The target was the flagellar protein FliT from Piscirickettsiaceae.

Target sequence: MSNKAVKTYMSSIAKDQLILLSHSKNMLLLAQQHKFAELEVLQKQWQPLLEKMLNRYGEQLNIVRAVLLEDAQQMERVLLASQAELGQHFLQSVKANKSVRKYVEP

Starting nanobody, numbered sequentially like the target: EVKLVESGGGLVQPGGSLRLSCAASGSIFFLSSMGWYRQTPGKQRDLVADITPNDSTNYGDSVKGRFTISRDNTKNTVYLQMNSLKPEDTAVYYCYGRPLFGPSYWGQGTQVTVSS

Here is the predicted structure of the unmutated complex.
Amino acid sequence: MSNKAVKTYMSSIAKDQLILLSHSKNMLLLAQQHKFAELEVLQKQWQPLLEKMLNRYGEQLNIVRAVLLEDAQQMERVLLASQAELGQHFLQSVKANKSVRKYVEP
Amino acid sequence: EVKLVESGGGLVQPGGSLRLSCAASGSIFFLSSMGWYRQTPGKQRDLVADITPNDSTNYGDSVKGRFTISRDNTKNTVYLQMNSLKPEDTAVYYCYGRPLFGPSYWGQGTQVTVSS
Repeated sequence: MSNKAVKTYMSSIAKDQLILLSHSKNMLLLAQQHKFAELEVLQKQWQPLLEKMLNRYGEQLNIVRAVLLEDAQQMERVLLASQAELGQHFLQSVKANKSVRKYVEP
Repeated sequence: EVKLVESGGGLVQPGGSLRLSCAASGSIFFLSSMGWYRQTPGKQRDLVADITPNDSTNYGDSVKGRFTISRDNTKNTVYLQMNSLKPEDTAVYYCYGRPLFGPSYWGQGTQVTVSS
């Protein structure tokens, strides 16, 4: 079987790793731009996506773990800074986006 | 739909040791800080120990030097080794996971009792 079959095999995990990395970078970008409504949409998609990929690939995803963690840490800094700048009323709207609360409290 | 399962609690004499375990689903464990809080009746929950995804550890003052937190990424499990147990360590111990996105998760708790 041809070059096409080998290419498909090689691209499947690499494609899915890129999907995870892209999703993570897009969330970071939206956080940096203070586009919290759009961030909430991507954040809701993240948990099912991550769960699906971990079920499929298990430990093979460890190779991208460090990059995902770096994005997460940078996003946490941005969200904490945004919380410090927001009024109490707006903080209650941002609390409905659970990402911000979770990085401030255990 | 429980995503954190604690085990290892029980009754032990002063000076004894216990090891708590908390098994988590991979999607919780993969990028989360994991750790333990404890609660005695009538008091607020106190931090016991936590471990970041990068393996940095933090301990409550009353347990430093006696307790050790660790994680096993291949088993999606966090451990609390408790040595030199004292009666004041008696509490319900709660495992928690603080993922990057989504809500924090808590276990149902496991009782640790240190008594002669």

Every structure and outcome here came from computation, so statements about binding describe predicted interface quality that no experiment has checked.

## Variant 1: N54D+G102L

We begin with N54D+G102L. The binder's N54, in CDR2, grazed target L69 and Q73, while G102, in CDR3, just reached target Q43. The variant ranked about the same as the starting design, which remained the baseline. In a shifted pose, D54 hydrogen-bonded to Q73 and L102 packed against target Q47, so new contacts brought no net gain.

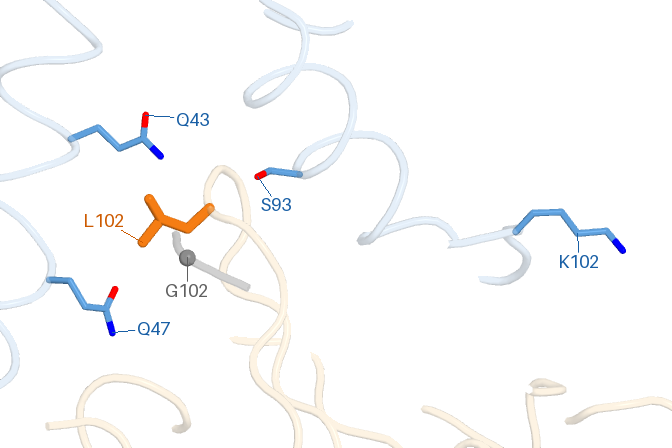
G102L near target Q43 and Q47, with the old side chain in gray, the new one in orange and target residues in blue. Each close-up shows one of several predicted models, with close polar atoms joined by dashes; the discussion ignores those that don't recur across predictions.

## Variant 2: L31Y+P53R

In CDR1, the binder's L31 lay against target L68 and L69. In CDR2, P53 packed against L69 and made a backbone hydrogen bond to target R65. L31Y+P53R was predicted to impair binding severely and was dropped. No reliable pose emerged. Tyrosine may have been too bulky, or the new arginine repelled by R65, but we cannot separate those possibilities.

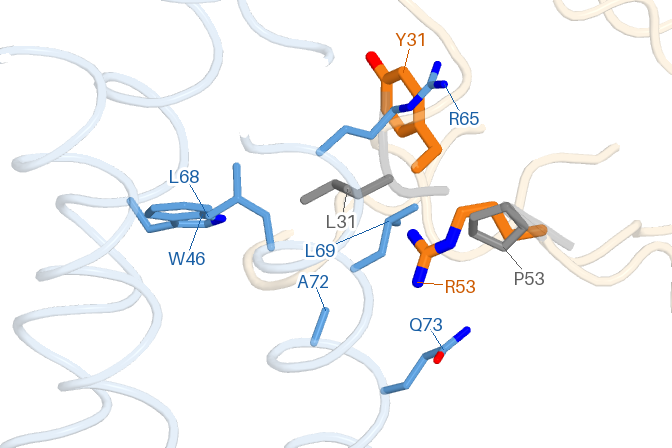
L31Y+P53R, shown with target R65, L68 and L69.

## Variant 3: G26L+L100F

The binder's G26, in CDR1, only brushed target L54, and L100, in CDR3, rested on target A72. With G26L+L100F the modelled interface improved, and this became the baseline.

L26 now packed against target L54, G58 and E59, while F100 covered A72, M75 and E76. As the pose shifted, binder L31 also reached target L50, and binder N54 hydrogen-bonded to target Q73. The larger side chains plausibly buried more nonpolar surface, though neither mutation can take the credit alone.

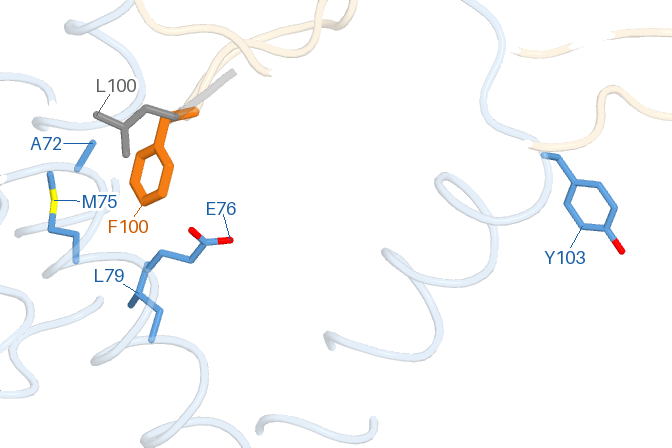
L100F beside target A72, M75 and E76.

## Variant 4: F101G

F101G removed a CDR3 ring that packed against target M27, Q43 and M75. The ranking hardly changed, and the baseline stood. The pose moved, leaving glycine in only faint contact with Q43. Apparently the ring, for all its packing, contributed little that the complex could not make up elsewhere.

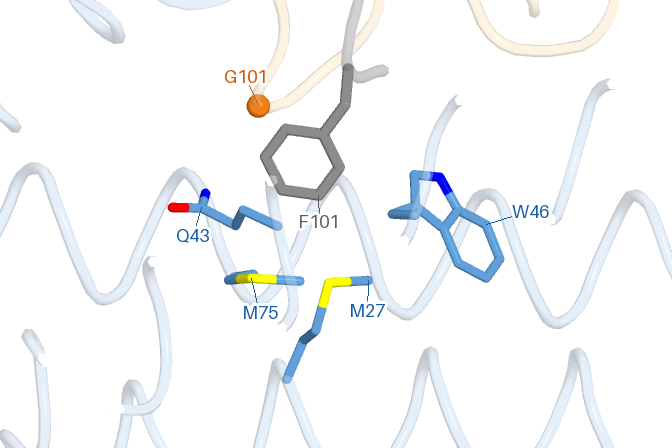
F101G with target M27, Q43, W46 and M75.

## Variant 5: L31I

Next came L31I, at the CDR1 leucine nestled against target L50, L68 and L69. This was expected to reduce affinity sharply and was not kept. The complex could no longer be modelled with confidence. Isoleucine is as large and as hydrophobic as leucine but branches closer to the backbone, which suggests that shape mattered here.

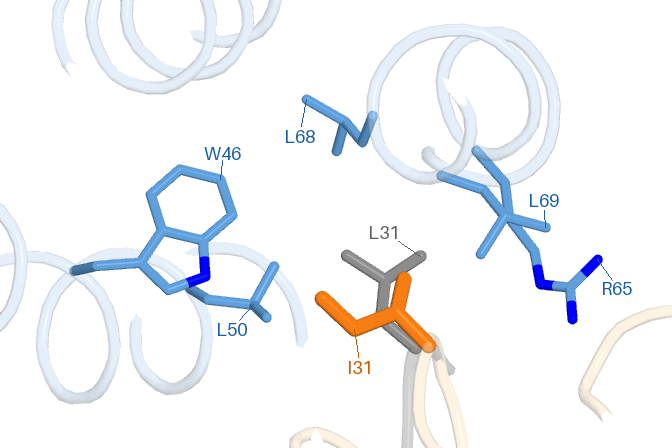
L31I among target L50, L68 and L69.

## Variant 6: F30L+N54Q

The binder's F30, in CDR1, packed against target L50, L54, L61, N62 and R65, and its backbone hydrogen-bonded to R65. Binder N54 hydrogen-bonded to target Q73. F30L+N54Q ranked worse, so we leave it behind.

In the new pose, L30 sat on target L68 and L69, while binder L31 traded L50 and L69 for W46 and A72. Q54 packed against target Q73, E76 and R77, hydrogen-bonding to the latter two. Those additions probably could not repay the loss of the ring's site, although the mutations were not tested separately.

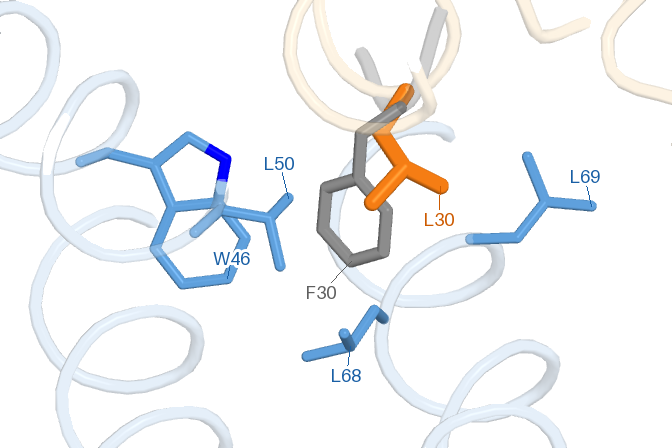
F30L near target L50, L68 and L69, with the old binder laid onto the new pose.

## Variant 7: F100W+Y105L

Both mutations in F100W+Y105L fell in CDR3, where F100 covered target A72, M75 and E76, and Y105 hydrogen-bonded to target E51. The modelled interface deteriorated, and the pair was discarded. With the pose shifted, W100 retained A72 and M75 but lost E76, and L105 made no lasting contact. An oversized ring or the missing hydroxyl could have been responsible.

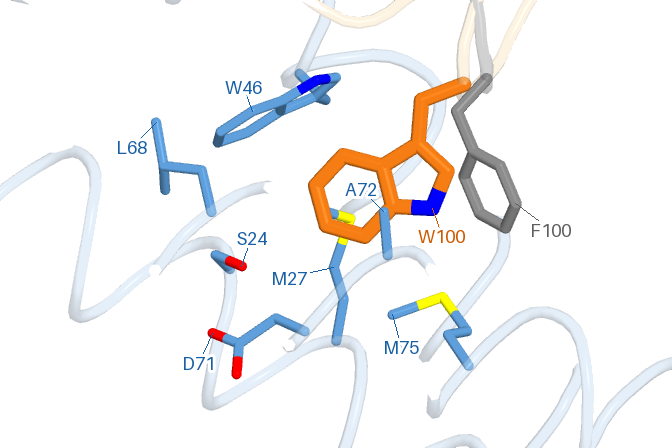
F100W alongside target A72 and M75.

## Variant 8: F101L

F101L put an aliphatic side chain in place of the CDR3 ring lying on target M27, Q43 and M75. Predicted binding was essentially unchanged, as was the baseline. After a shift in pose, leucine packed against target Q43, L79 and F90 and made a backbone hydrogen bond to Q43. As with glycine, the result suggested that this position did not need an aromatic group.

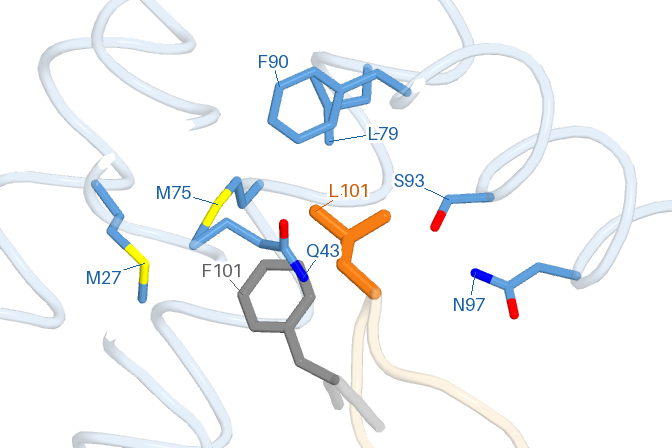
L101, from the F101L mutation, with target Q43, L79 and F90.

## Variant 9: S104I

S104I changed a CDR3 serine that had no persistent contact with the target. It ranked level with the baseline and was not adopted. The pose shifted, but isoleucine found no steady partner either. Presumably the extra hydrophobic surface had nothing to bury itself against.

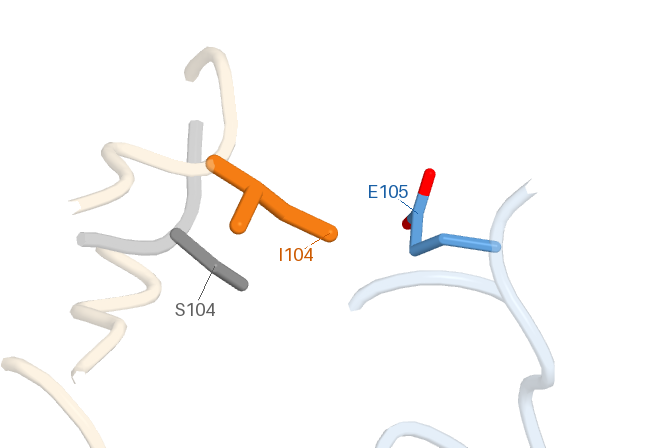
S104I, drawn with target E105.

## Variant 10: F30N+G102Q

F30N+G102Q replaced the CDR1 ring held among target L50, L54, L61, N62 and R65, along with a CDR3 glycine that now made no regular contact. The variant ranked far worse and was set aside. It yielded no trustworthy pose. A small polar amide would be a poor match for that leucine-rich patch, though G102Q may also have contributed.

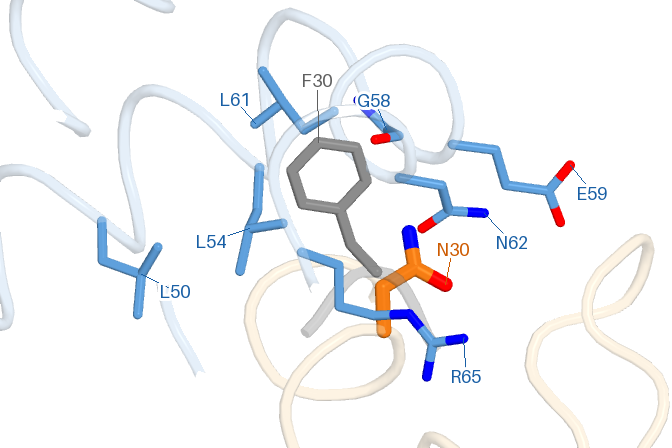
F30N with target L50, L54, L61, N62 and R65.

## Variant 11: F100P

F100P exchanged the CDR3 ring spanning target A72, M75 and E76 for proline. The mutation was expected to enhance affinity and joined L26 in the new baseline.

P100 packed only against A72, which its binder neighbor F101 now reached as well. So a smaller side chain did better while covering less of the target. Proline restricts the backbone, and it may have held the loop in a favorable shape.

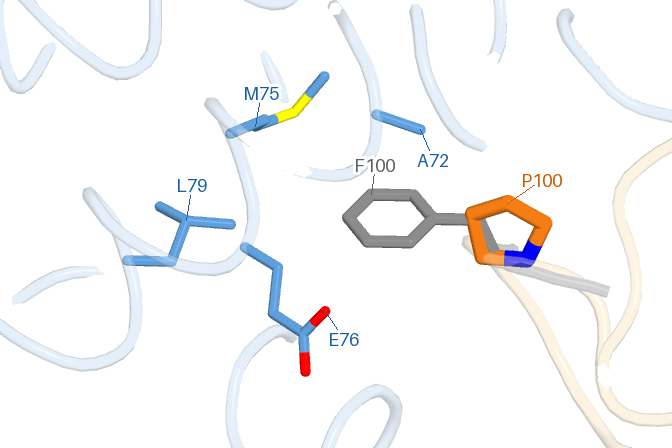
F100P next to target A72, M75 and E76.

## Variant 12: F30D

F30D introduced a charge where the binder's ring met target L50, L54, L61, N62 and R65. Predicted binding was greatly impaired, and F30 stayed. No dependable pose was found. You might imagine aspartate pairing with R65, but losing the ring and placing a carboxylate among leucines probably cost far more than that could return.

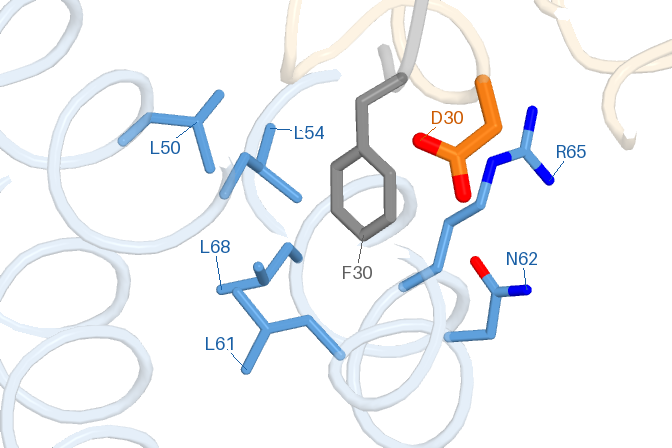
F30D near target L50, L54, L61 and R65, with the variant laid onto the earlier design's pose.

## Variant 13: Y105W

In this baseline, the binder's Y105 only skimmed target Q47. Y105W made little difference to the ranking and was not carried forward. The pose shifted and tryptophan held no stable contact, suggesting that this part of CDR3 offered a larger ring nothing to grip.

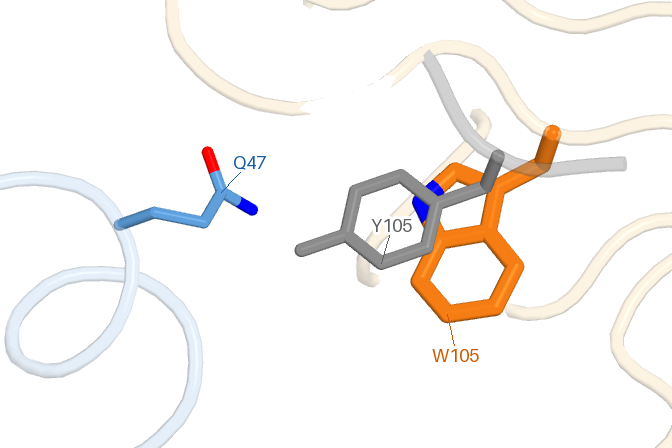
Y105W near target Q47.

## Variant 14: I28L

I28L altered a CDR1 residue with no sustained target contact. It was predicted to impair binding, so isoleucine was retained. Leucine made no steady contact either, but the pose moved and a salt bridge between binder K3 and target E51 disappeared. The residue's own contacts do not explain the result; it may have influenced the shape of CDR1.

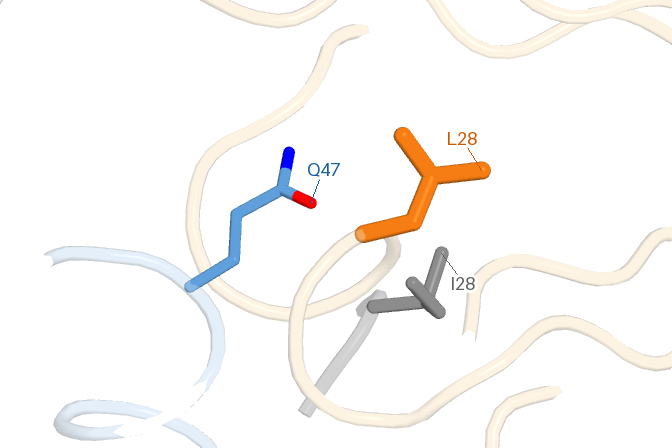
I28L, shown with target Q47.

## Variant 15: Y105N

Y105N placed a small polar residue where the CDR3 tyrosine grazed target Q47. The modelled interface was about as good as before, and the baseline held. Asparagine had no lasting partner in the shifted pose. The salt bridge from binder K3 to target E51 vanished here too, so its loss alone was unlikely to explain the result for I28L.

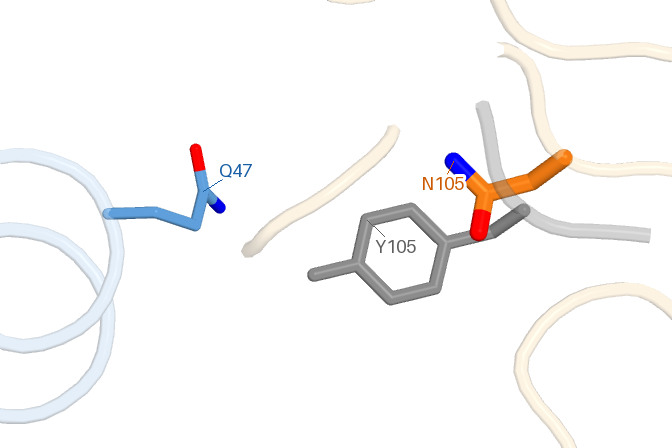
Y105N beside target Q47.

## Variant 16: F30I

With F30I, a branched hydrophobic residue replaced the CDR1 ring packed against target L50, L54, L61, N62 and R65. A large drop in affinity was predicted, and the mutation was rejected. The binder could not be placed with confidence. Together with the other replacements here, this suggested that hydrophobicity was not enough, and that the site needed phenylalanine's reach and flat shape.

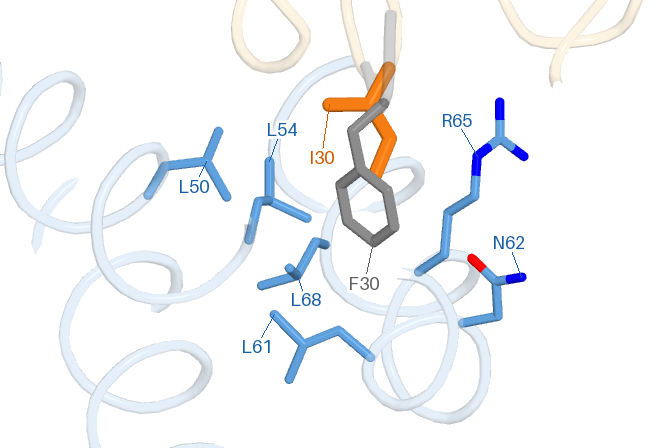
F30I among target L50, L54, L61 and R65.

## Variant 17: R98K

R98K kept the positive charge on a CDR3 residue that had no consistent target contact in this baseline. The ranking stayed roughly where it was, and arginine remained. Although the pose shifted, lysine also found no regular partner, so there was probably little to gain or lose.

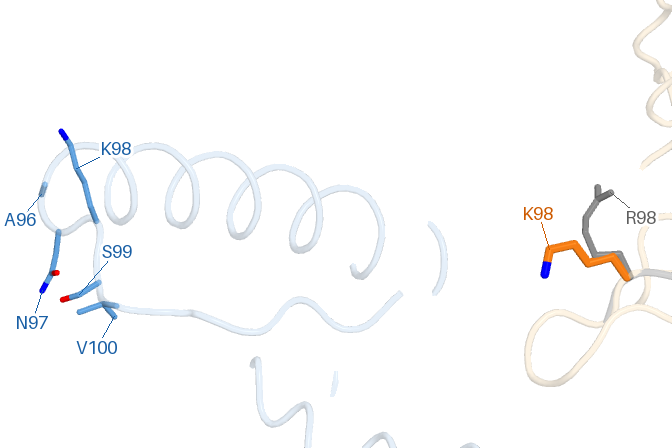
R98K with target residues A96 through V100.

## Variant 18: F101G

F101G returned, this time next to P100, with the binder's ring packed against target M27, W46, A72 and M75. It was predicted to improve binding and was carried forward.

G101 made backbone hydrogen bonds to target Q43 and E76. In CDR1, L26 gained a backbone hydrogen bond to target E51 and packing against N55, while S27 hydrogen-bonded to target Q47. The contact of L26 with target G58 was lost, as was binder K3's salt bridge.

Recall that the same mutation was neutral beside F100. Proline followed by glycine often suits a tight turn, which may have presented the backbone to the target.

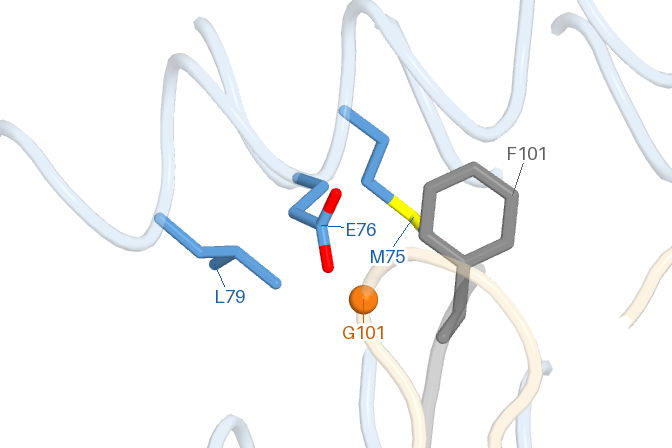
F101G near target M75, E76 and L79, with the old binder laid onto the new pose.

## What the target favored

That last variant was the best overall. It carried G26L+L100P+F101G, ranked far better than the starting design and had a confidently predicted interface.

Final sequence: EVKLVESGGGLVQPGGSLRLSCAASLSIFFLSSMGWYRQTPGKQRDLVADITPNDSTNYGDSVKGRFTISRDNTKNTVYLQMNSLKPEDTAVYYCYGRPPGGPSYWGQGTQVTVSS

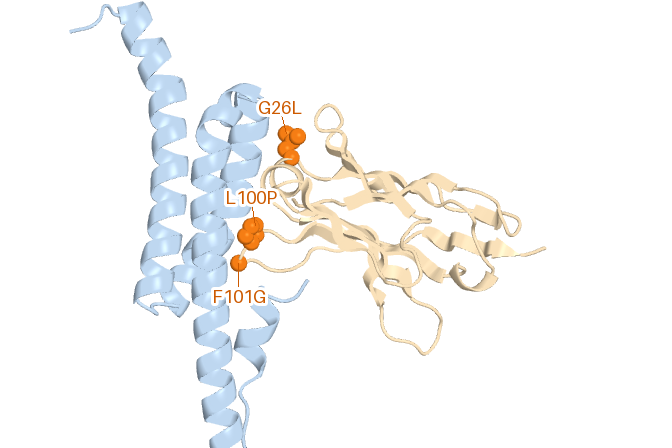
The final complex, with the target in pale blue, the binder in pale orange and side chains that differ from the start as orange spheres.

The predictions favored, above all, a closely fitted hydrophobic core in CDR1: phenylalanine at binder position 30 against target L50, L54, L61 and R65, and leucine at 31 against L50, L68 and L69. Backbone hydrogen bonds from binder F30 and P53 to target R65 flanked that core. Binder L26 extended the packing to target L54 and N55, though it was never tested alone.

Around the core, the favored design used polar contacts, with binder S27 bonding to target Q47 and E51, binder N54 to target Q73, and binder R98 forming a salt bridge with target E76. In CDR3, the predictions preferred proline at 100, packed against target A72, Q73 and E76, followed by a glycine whose backbone could bond to the target.

They argued against smaller or polar residues at binder position 30, and against even conservative swaps at 28 and 31. Extra bulk at 104 or 105 brought no predicted benefit, and in the CDR3 turn, backbone shape appeared to count for more than large side chains.